The target is arabinose 5-phosphate isomerase.

Target sequence: MRVPGISDYKNRVIITGVGKNANIAAKASETFASLGIPSLYLNTGHYLHGDAGFIAPDDVLVHISRSGKTEEMLAVAKHLRQIRPNVKQILLHCNPELNSGIKFLFDYTFCTGLAKEIDEHNLAPTMSTTLLLALIDTFAINLSHERGFTPNDFLTFHPGGALGQQLRDAK

Starting nanobody, numbered sequentially rather than by an antibody scheme: QVQLQESGGGLVQAGGSLRLSCAASGNPAYLRGMGWYRQAPGKEREFVAAIKLGGTTYYADSVKGRFTISRDNAKNTVYLQMNSLKPEDTAVYYCASGGGVYWGQGTQVTVSS

Predicted starting complex, target first:
């Protein structure tokens, strides 16, 4: 998964989502940071109530939404397009039937495929959140690789971790 | 700040063709993606087609195979070629930019049986 322009050093990756996808967004931002990619989680409701100024002109905003139609997400995407038209907006979703008009609002969209939830009634975010997490982790690894991130760089950002110790021992 | 001016609408018989044009000017940041929406009387405005600066196109299912969107980047102009027109294509057609953030004033397309 490759997105032109995102590998630029100065592009922070801001990640947002609603409900359980907010938890996925928060975890993903920490994964990006651990791989040397400046990244933060942005609460969708906080954007709509005053935090729009958090987004800088060189940021990339990643939206996580199972349906691709979450009202709050669409409100954020439309507003950001008005105030920061050059910020790249990416949608990660699980809806193969997503309307082309919605896709047009985003610079890029990526679909996991249909994510039927594990529960009997297809209601509890289980499969969808797992697939979206796998997708965004893949994006993080690919972007980190494109920026030339190395095991020694990992040591720099993980001084206390077991992997960081292993890398120091191997030098 | 974007200005969008549609042209090319009119009355046409079912099965006929029309070509819509949208001339755009203003801040290029808002013109990377351009497209067409339409609104029939008593209905919500709906997506028809869009094209990005790099040439990627998007179509509503109801128009795939009949409508073709294209753009002339030198003139900042987007075209909608509408073939095999049906009475249900009757609507005001709006040029849009920025994923639907900016709109033109619209041009009427009427398809008679």

Every structure and change in binding described here is computed, and none is measured.

Problem: In round 1, what does leucine in place of Arg32, in the binder's CDR1, do?

Solution: It makes a far poorer predicted binder. Arg32 forms a salt bridge with target Asp107 and a hydrogen bond to the backbone of target Pro85, despite lying near the like-charged target Arg81. Leucine can supply neither bond, which may be why the variant cannot be placed reliably on the target. The starting design remains the baseline, on which the next edit is made.

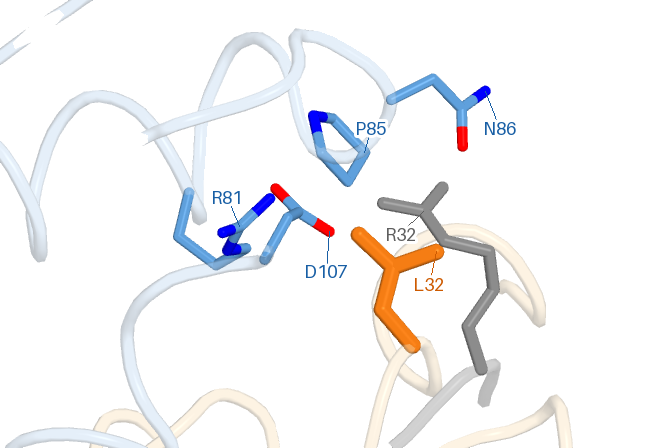
Leucine (orange) in place of binder Arg32 (gray), with target Arg81, Pro85, Asn86 and Asp107 in blue. Here and below, any dashes link polar atoms that lie close in one sampled model; a bond that most other predictions lack is treated as absent in the text.

Problem: Round 2 tries arginine in place of Tyr30, in CDR1. How does the binder fare?

Solution: It is predicted to bind more tightly. Arginine keeps tyrosine's hydrogen bond to the backbone of target Gln82 and its packing against target Pro85, though it gives up packing against Gln82. Nearby, binder Ala29 gains contact with target Asn86, and binder Arg32 with target Lys88. The benefit may therefore come from how the whole loop settles. Arg30 joins the baseline.

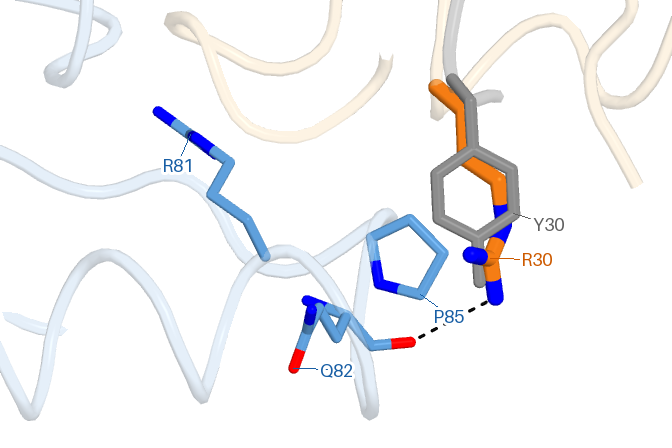
Arginine in place of binder Tyr30, with target Arg81, Gln82 and Pro85.

Problem: What follows in round 3 from arginine in place of Met34, also in CDR1?

Solution: The edit is predicted to impair binding severely and is dropped. Met34 only grazes target Phe104, so direct contacts do little to explain why no dependable complex emerges. This position usually points into a nanobody's core, where a charge could disturb the fold.

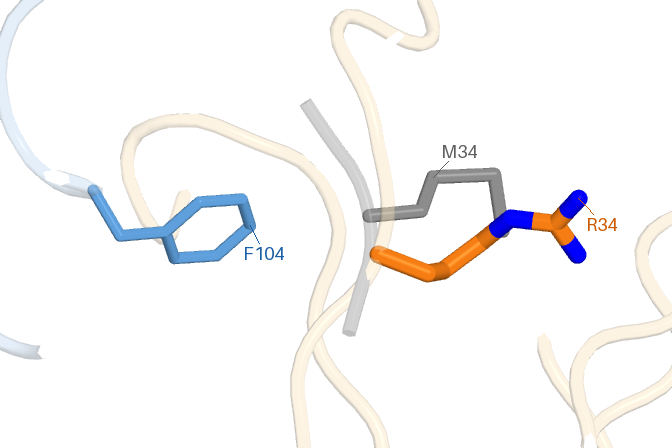
Arginine in place of binder Met34, with target Phe104.

Problem: Round 4 puts threonine in place of Ala29, in CDR1. What is the effect?

Solution: The variant is predicted to bind far more weakly, so alanine stays. Its methyl group rests against target Pro85 and Asn86, whereas with threonine the binder's placement becomes uncertain. A branched, more polar side chain may not fit so close to this target loop.

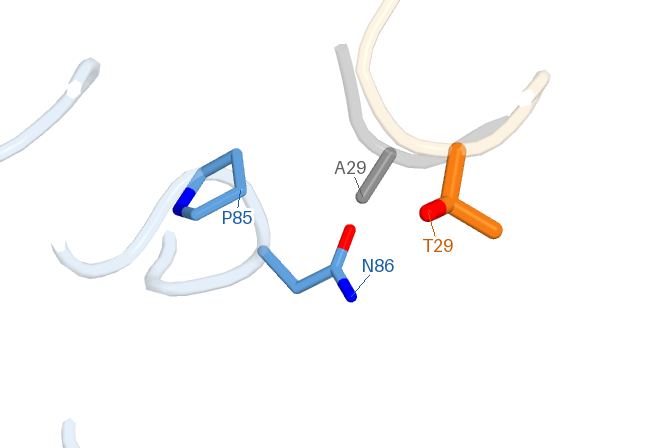
Threonine in place of binder Ala29, with target Pro85 and Asn86.

Problem: How does leucine in place of Gly98, in the binder's CDR3, perform in round 5?

Solution: It gives a much poorer predicted binder and is not kept. Gly98 has only faint contact with target Arg81 and Leu105, and the leucine variant finds no convincing bound arrangement. The loop may need glycine's small size or its unusual backbone freedom here.

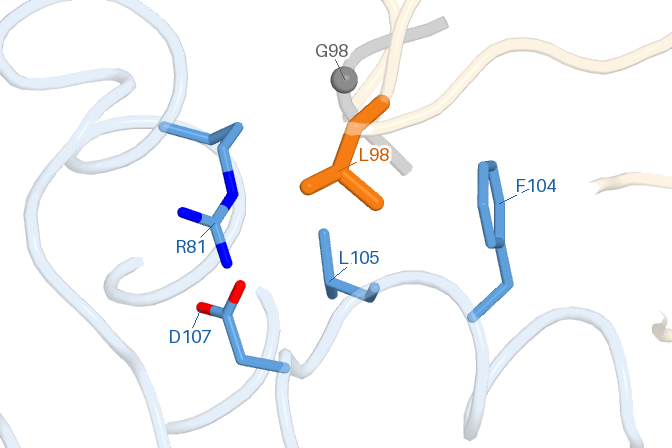
Leucine in place of binder Gly98, with target Arg81, Phe104, Leu105 and Asp107.

Problem: Round 6 tries phenylalanine in place of Gly99, next along CDR3. What happens?

Solution: The design is predicted to bind far more tightly. Glycine scarcely reaches target Phe104 and Leu105, while the new ring lies against both and against target Arg81. Binder Tyr58 also gains contact with target Phe104, as binder Tyr37 loses it. The ring probably fills an empty space, covering hydrophobic surface on the target helix, and aromatic faces also pair well with arginine. The baseline now carries Arg30 and Phe99.

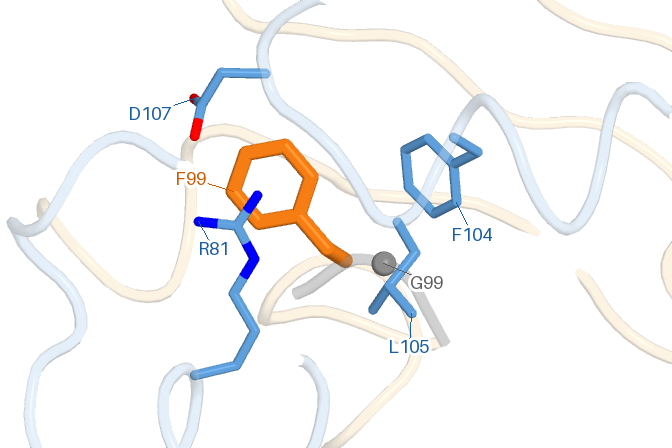
Phenylalanine in place of binder Gly99, with target Arg81, Phe104, Leu105 and Asp107.

Problem: In round 7, what comes of phenylalanine in place of Arg32, in CDR1?

Solution: This edit is predicted to impair binding greatly, and the baseline stands. Arg32 now sits near the positive charges of target Arg81 and Lys88, touching the latter, and still bonds to target Asp107 and the Pro85 backbone. Phenylalanine removes the like charge but cannot make those bonds, and no trustworthy complex results. The polar bonds seem to outweigh any repulsion.

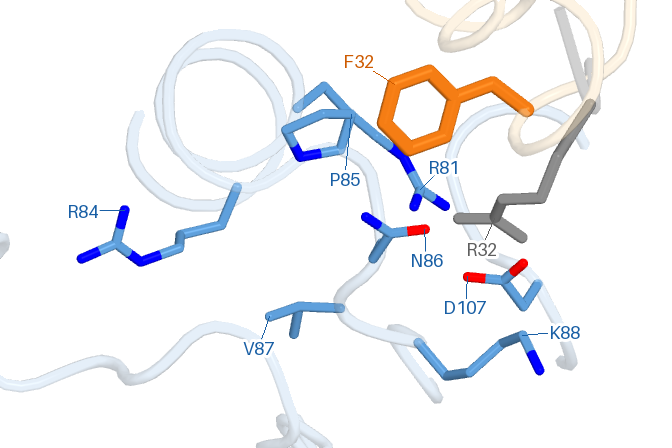
Phenylalanine in place of binder Arg32, overlaid on the baseline's pose, with target residues including Arg81, Pro85, Lys88 and Asp107.

Problem: Round 8 puts leucine in place of Phe99, in CDR3. How does it compare?

Solution: It is a far poorer predicted binder, so Phe99 stays. The ring's contacts with target Arg81, Phe104 and Leu105 give way to an interface too uncertain to interpret. Leucine is hydrophobic too, which suggests that shape matters: a branched side chain may sit badly where a flat ring fits.

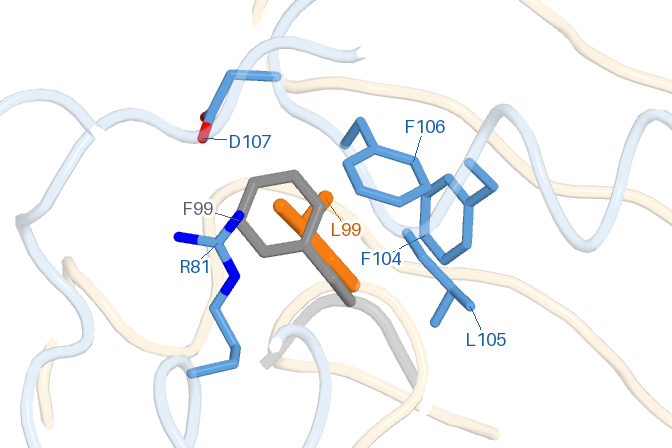
Leucine in place of binder Phe99, with target residues including Arg81, Phe104 and Leu105.

Problem: Round 9 returns to leucine in place of Arg32, now in a binder carrying Arg30 and Phe99. What is the result?

Solution: Again the variant is predicted to bind much more weakly, and it is discarded. Leucine cannot replace arginine's salt bridge to target Asp107 or its hydrogen bond to the target's Pro85 backbone, and the binder has no well-defined position. The gains elsewhere apparently do not make Arg32 dispensable.

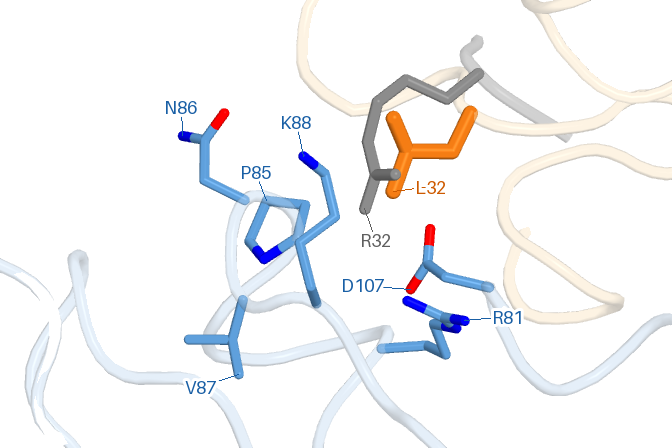
Leucine in place of binder Arg32, overlaid on the baseline's pose, with target residues including Arg81, Pro85, Lys88 and Asp107.

Problem: What does leucine in place of Tyr59, in the binder's CDR2, do in round 10?

Solution: Predicted binding is essentially unchanged, and the baseline keeps tyrosine. Both residues hydrogen-bond to target Ser100 through their own backbone. Such a bond needs no particular side chain, which probably explains the tolerance.

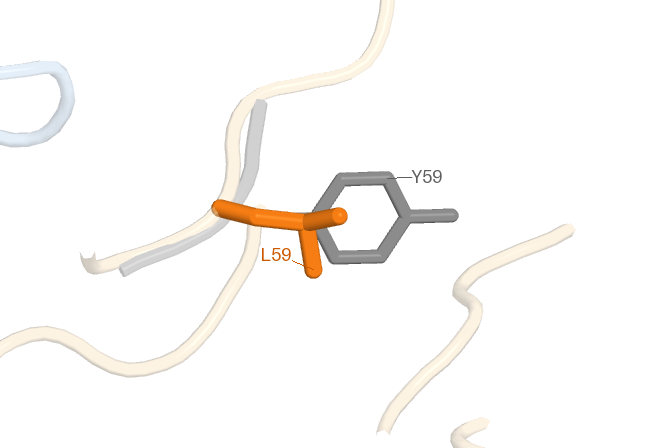
Leucine in place of binder Tyr59, with no target residue near enough to be drawn.

Problem: Round 11 tries tyrosine in place of Ile51, in CDR2. How does the binder respond?

Solution: It is predicted to bind more weakly, so isoleucine is retained. Either residue merely brushes target Phe104, and the contacts do not explain the loss. One possibility is that the larger ring is awkward to house within the nanobody itself.

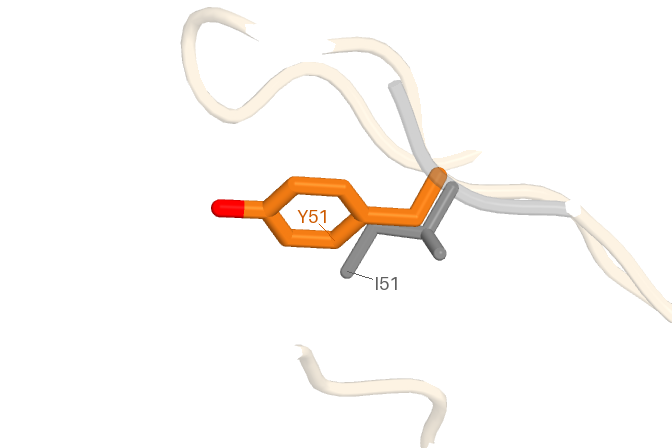
Tyrosine in place of binder Ile51, with no target residue near enough to be drawn.

Problem: In round 12, what is the effect of tyrosine in place of Phe99, in CDR3?

Solution: The edit is predicted to impair binding and is set aside. Tyrosine meets target Arg81, Phe104 and Leu105 as phenylalanine does, but the CDR1 contacts change. Binder Arg32 loses its salt bridge to target Asp107, leaves the vicinity of target Arg81 and gains a hydrogen bond to target Asn86. Binder Ala29 loses its contact with Asn86. Accommodating the added hydroxyl may shift the interface, with the salt bridge as the likely main cost.

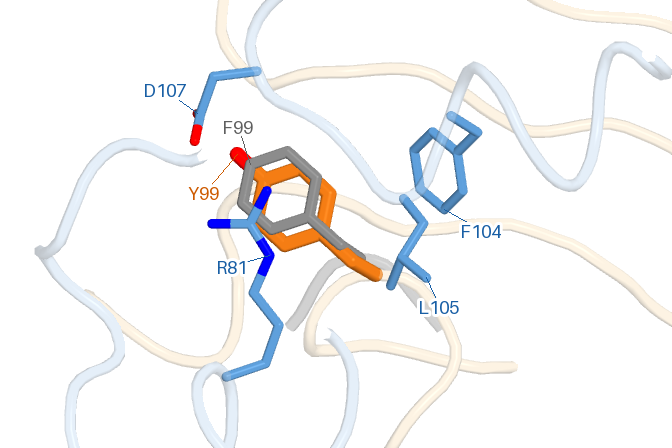
Tyrosine in place of binder Phe99, with target Arg81, Phe104, Leu105 and Asp107.

Problem: Round 13 puts glutamate in place of Gly98, in CDR3. What follows?

Solution: A far poorer predicted binder results, and glycine stays. In this baseline Gly98 just skims target Arg81. Glutamate could in principle pair with that charge, yet the variant cannot be placed with any certainty. Since leucine also fares badly here, room or backbone geometry is a likelier constraint than charge.

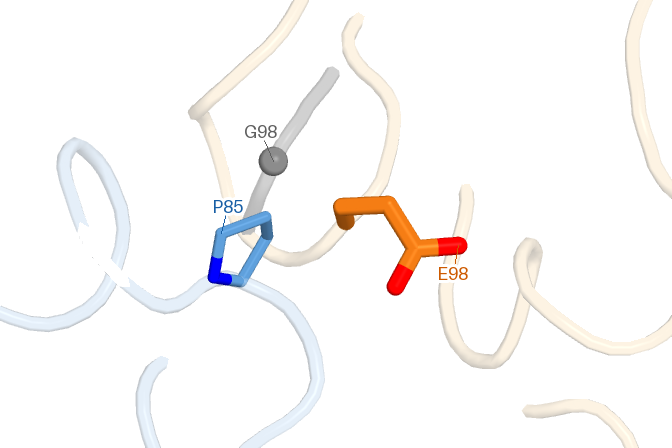
Glutamate in place of binder Gly98, with target Pro85.

Problem: How does isoleucine in place of Phe99, in CDR3, fare in round 14?

Solution: The variant is predicted to bind far more weakly and is not carried forward. Where phenylalanine nestles against target Arg81, Phe104 and Leu105, isoleucine yields no reliable interface. As with leucine, a branched aliphatic group appears to be a poor match for this space.

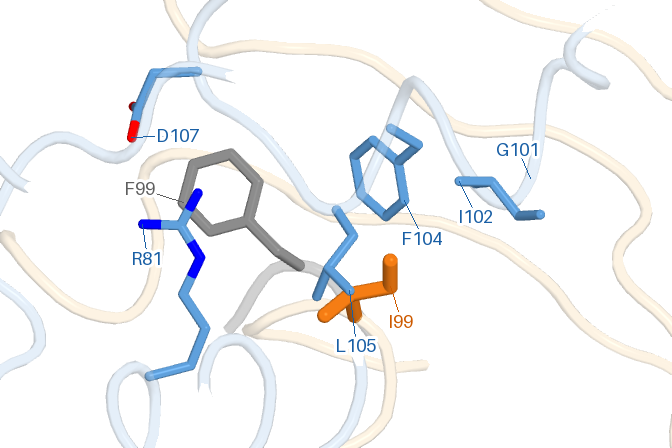
Isoleucine in place of binder Phe99, overlaid on the baseline's pose, with target residues including Arg81, Phe104 and Leu105.

Problem: Round 15 tries tryptophan in place of Phe99. What does that do to the binder?

Solution: It is predicted to impair binding sharply, leaving the baseline as it is. Tryptophan still lies against target Arg81 and Phe104 but loses target Leu105. Binder Ala29 also loses its packing with target Asn86, and binder Val101 with target Arg81. The larger ring system probably sits differently and unsettles other parts of the interface.

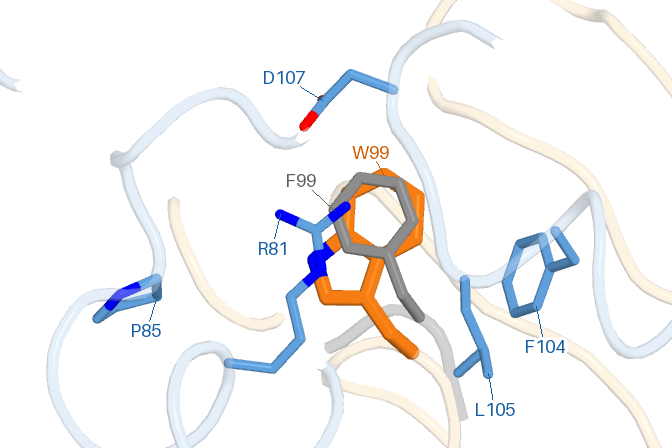
Tryptophan in place of binder Phe99, with target Arg81, Pro85, Phe104, Leu105 and Asp107.

Problem: In round 16, what comes of histidine in place of Lys52, in CDR2?

Solution: The edit is predicted to improve binding. Lysine rests against target Phe104 and Asp107 and hydrogen-bonds to the target backbone at Phe106 and Asp107. Histidine keeps the same packing partners, while its backbone bonds go to Phe104 and Phe106. Its compact ring may suit this stretch of backbone better, and it has less flexibility to lose on binding. His52 joins Arg30 and Phe99 in the baseline.

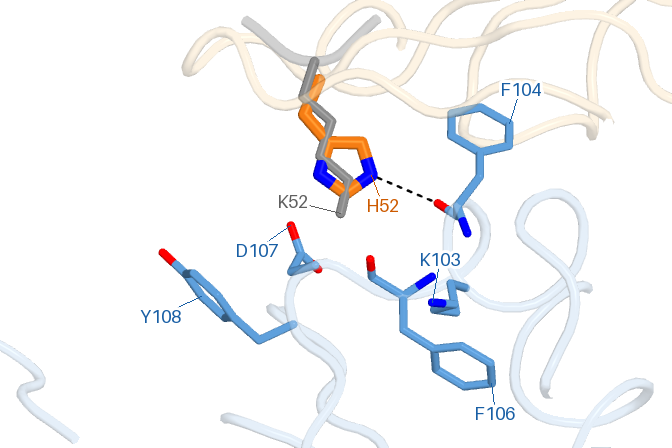
Histidine in place of binder Lys52, with target residues including Phe104, Phe106 and Asp107.

Problem: Round 17 puts valine in place of Tyr102, in the binder's CDR3. How does it compare?

Solution: It is a much poorer predicted binder, so tyrosine remains. Tyr102 has only glancing contact with target Arg81 and Gln82, too little to explain why the valine variant lacks a credible bound position. The tyrosine may help hold CDR3 in shape.

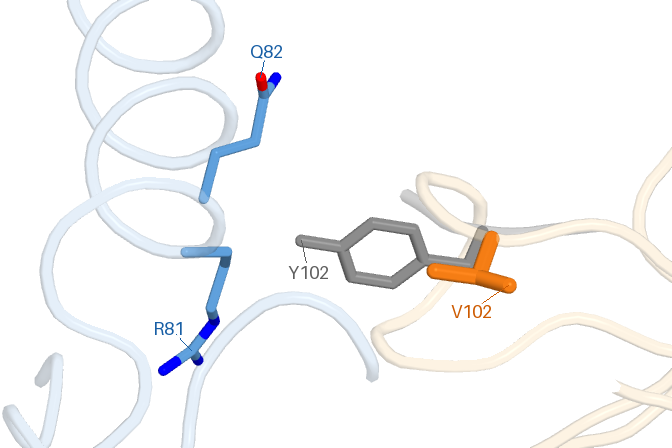
Valine in place of binder Tyr102, overlaid on the baseline's pose, with target Arg81 and Gln82.

The best design overall has arginine in place of Tyr30, histidine in place of Lys52 and phenylalanine in place of Gly99. It is a far better predicted binder than the starting nanobody, and its interface is modelled with confidence.

Final sequence: QVQLQESGGGLVQAGGSLRLSCAASGNPARLRGMGWYRQAPGKEREFVAAIHLGGTTYYADSVKGRFTISRDNAKNTVYLQMNSLKPEDTAVYYCASGFGVYWGQGTQVTVSS

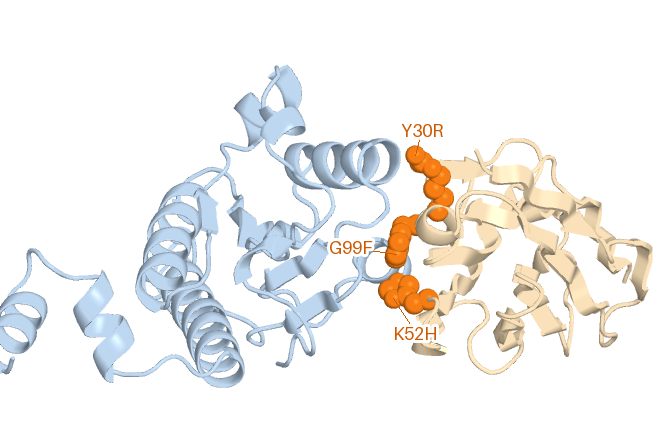
The whole final complex, with the target in pale blue, the binder in pale orange and the binder's Arg30, His52 and Phe99 side chains as orange spheres.

Against this target, the predictions favor a binder that covers the hydrophobic helix residues Phe104 and Leu105 and makes polar bonds around them. At binder position 99 they favor phenylalanine, which spans both residues and target Arg81. Tyrosine does less well there, and glycine, leucine, isoleucine and tryptophan far less well. Binder Phe47, Ala50, His52 and Tyr58 also gather around target Phe104, while binder Val101 lies against target Arg81 and Gln82.

For the polar contacts, the predictions favor arginine at binder position 32, paired with target Asp107 and the Pro85 backbone. They also prefer arginine to tyrosine at binder position 30 and histidine to lysine at 52, each bonding to the target backbone. Binder position 59 bonds through its own backbone and accepts leucine about as well as tyrosine.

The binder edits they disfavor are hydrophobic replacements for Arg32, larger side chains at Ala29 or Gly98, and the changes tried at Met34, Ile51 and Tyr102. Those last residues hardly meet the target, so slight contact should not be taken to mean that a position is free to change.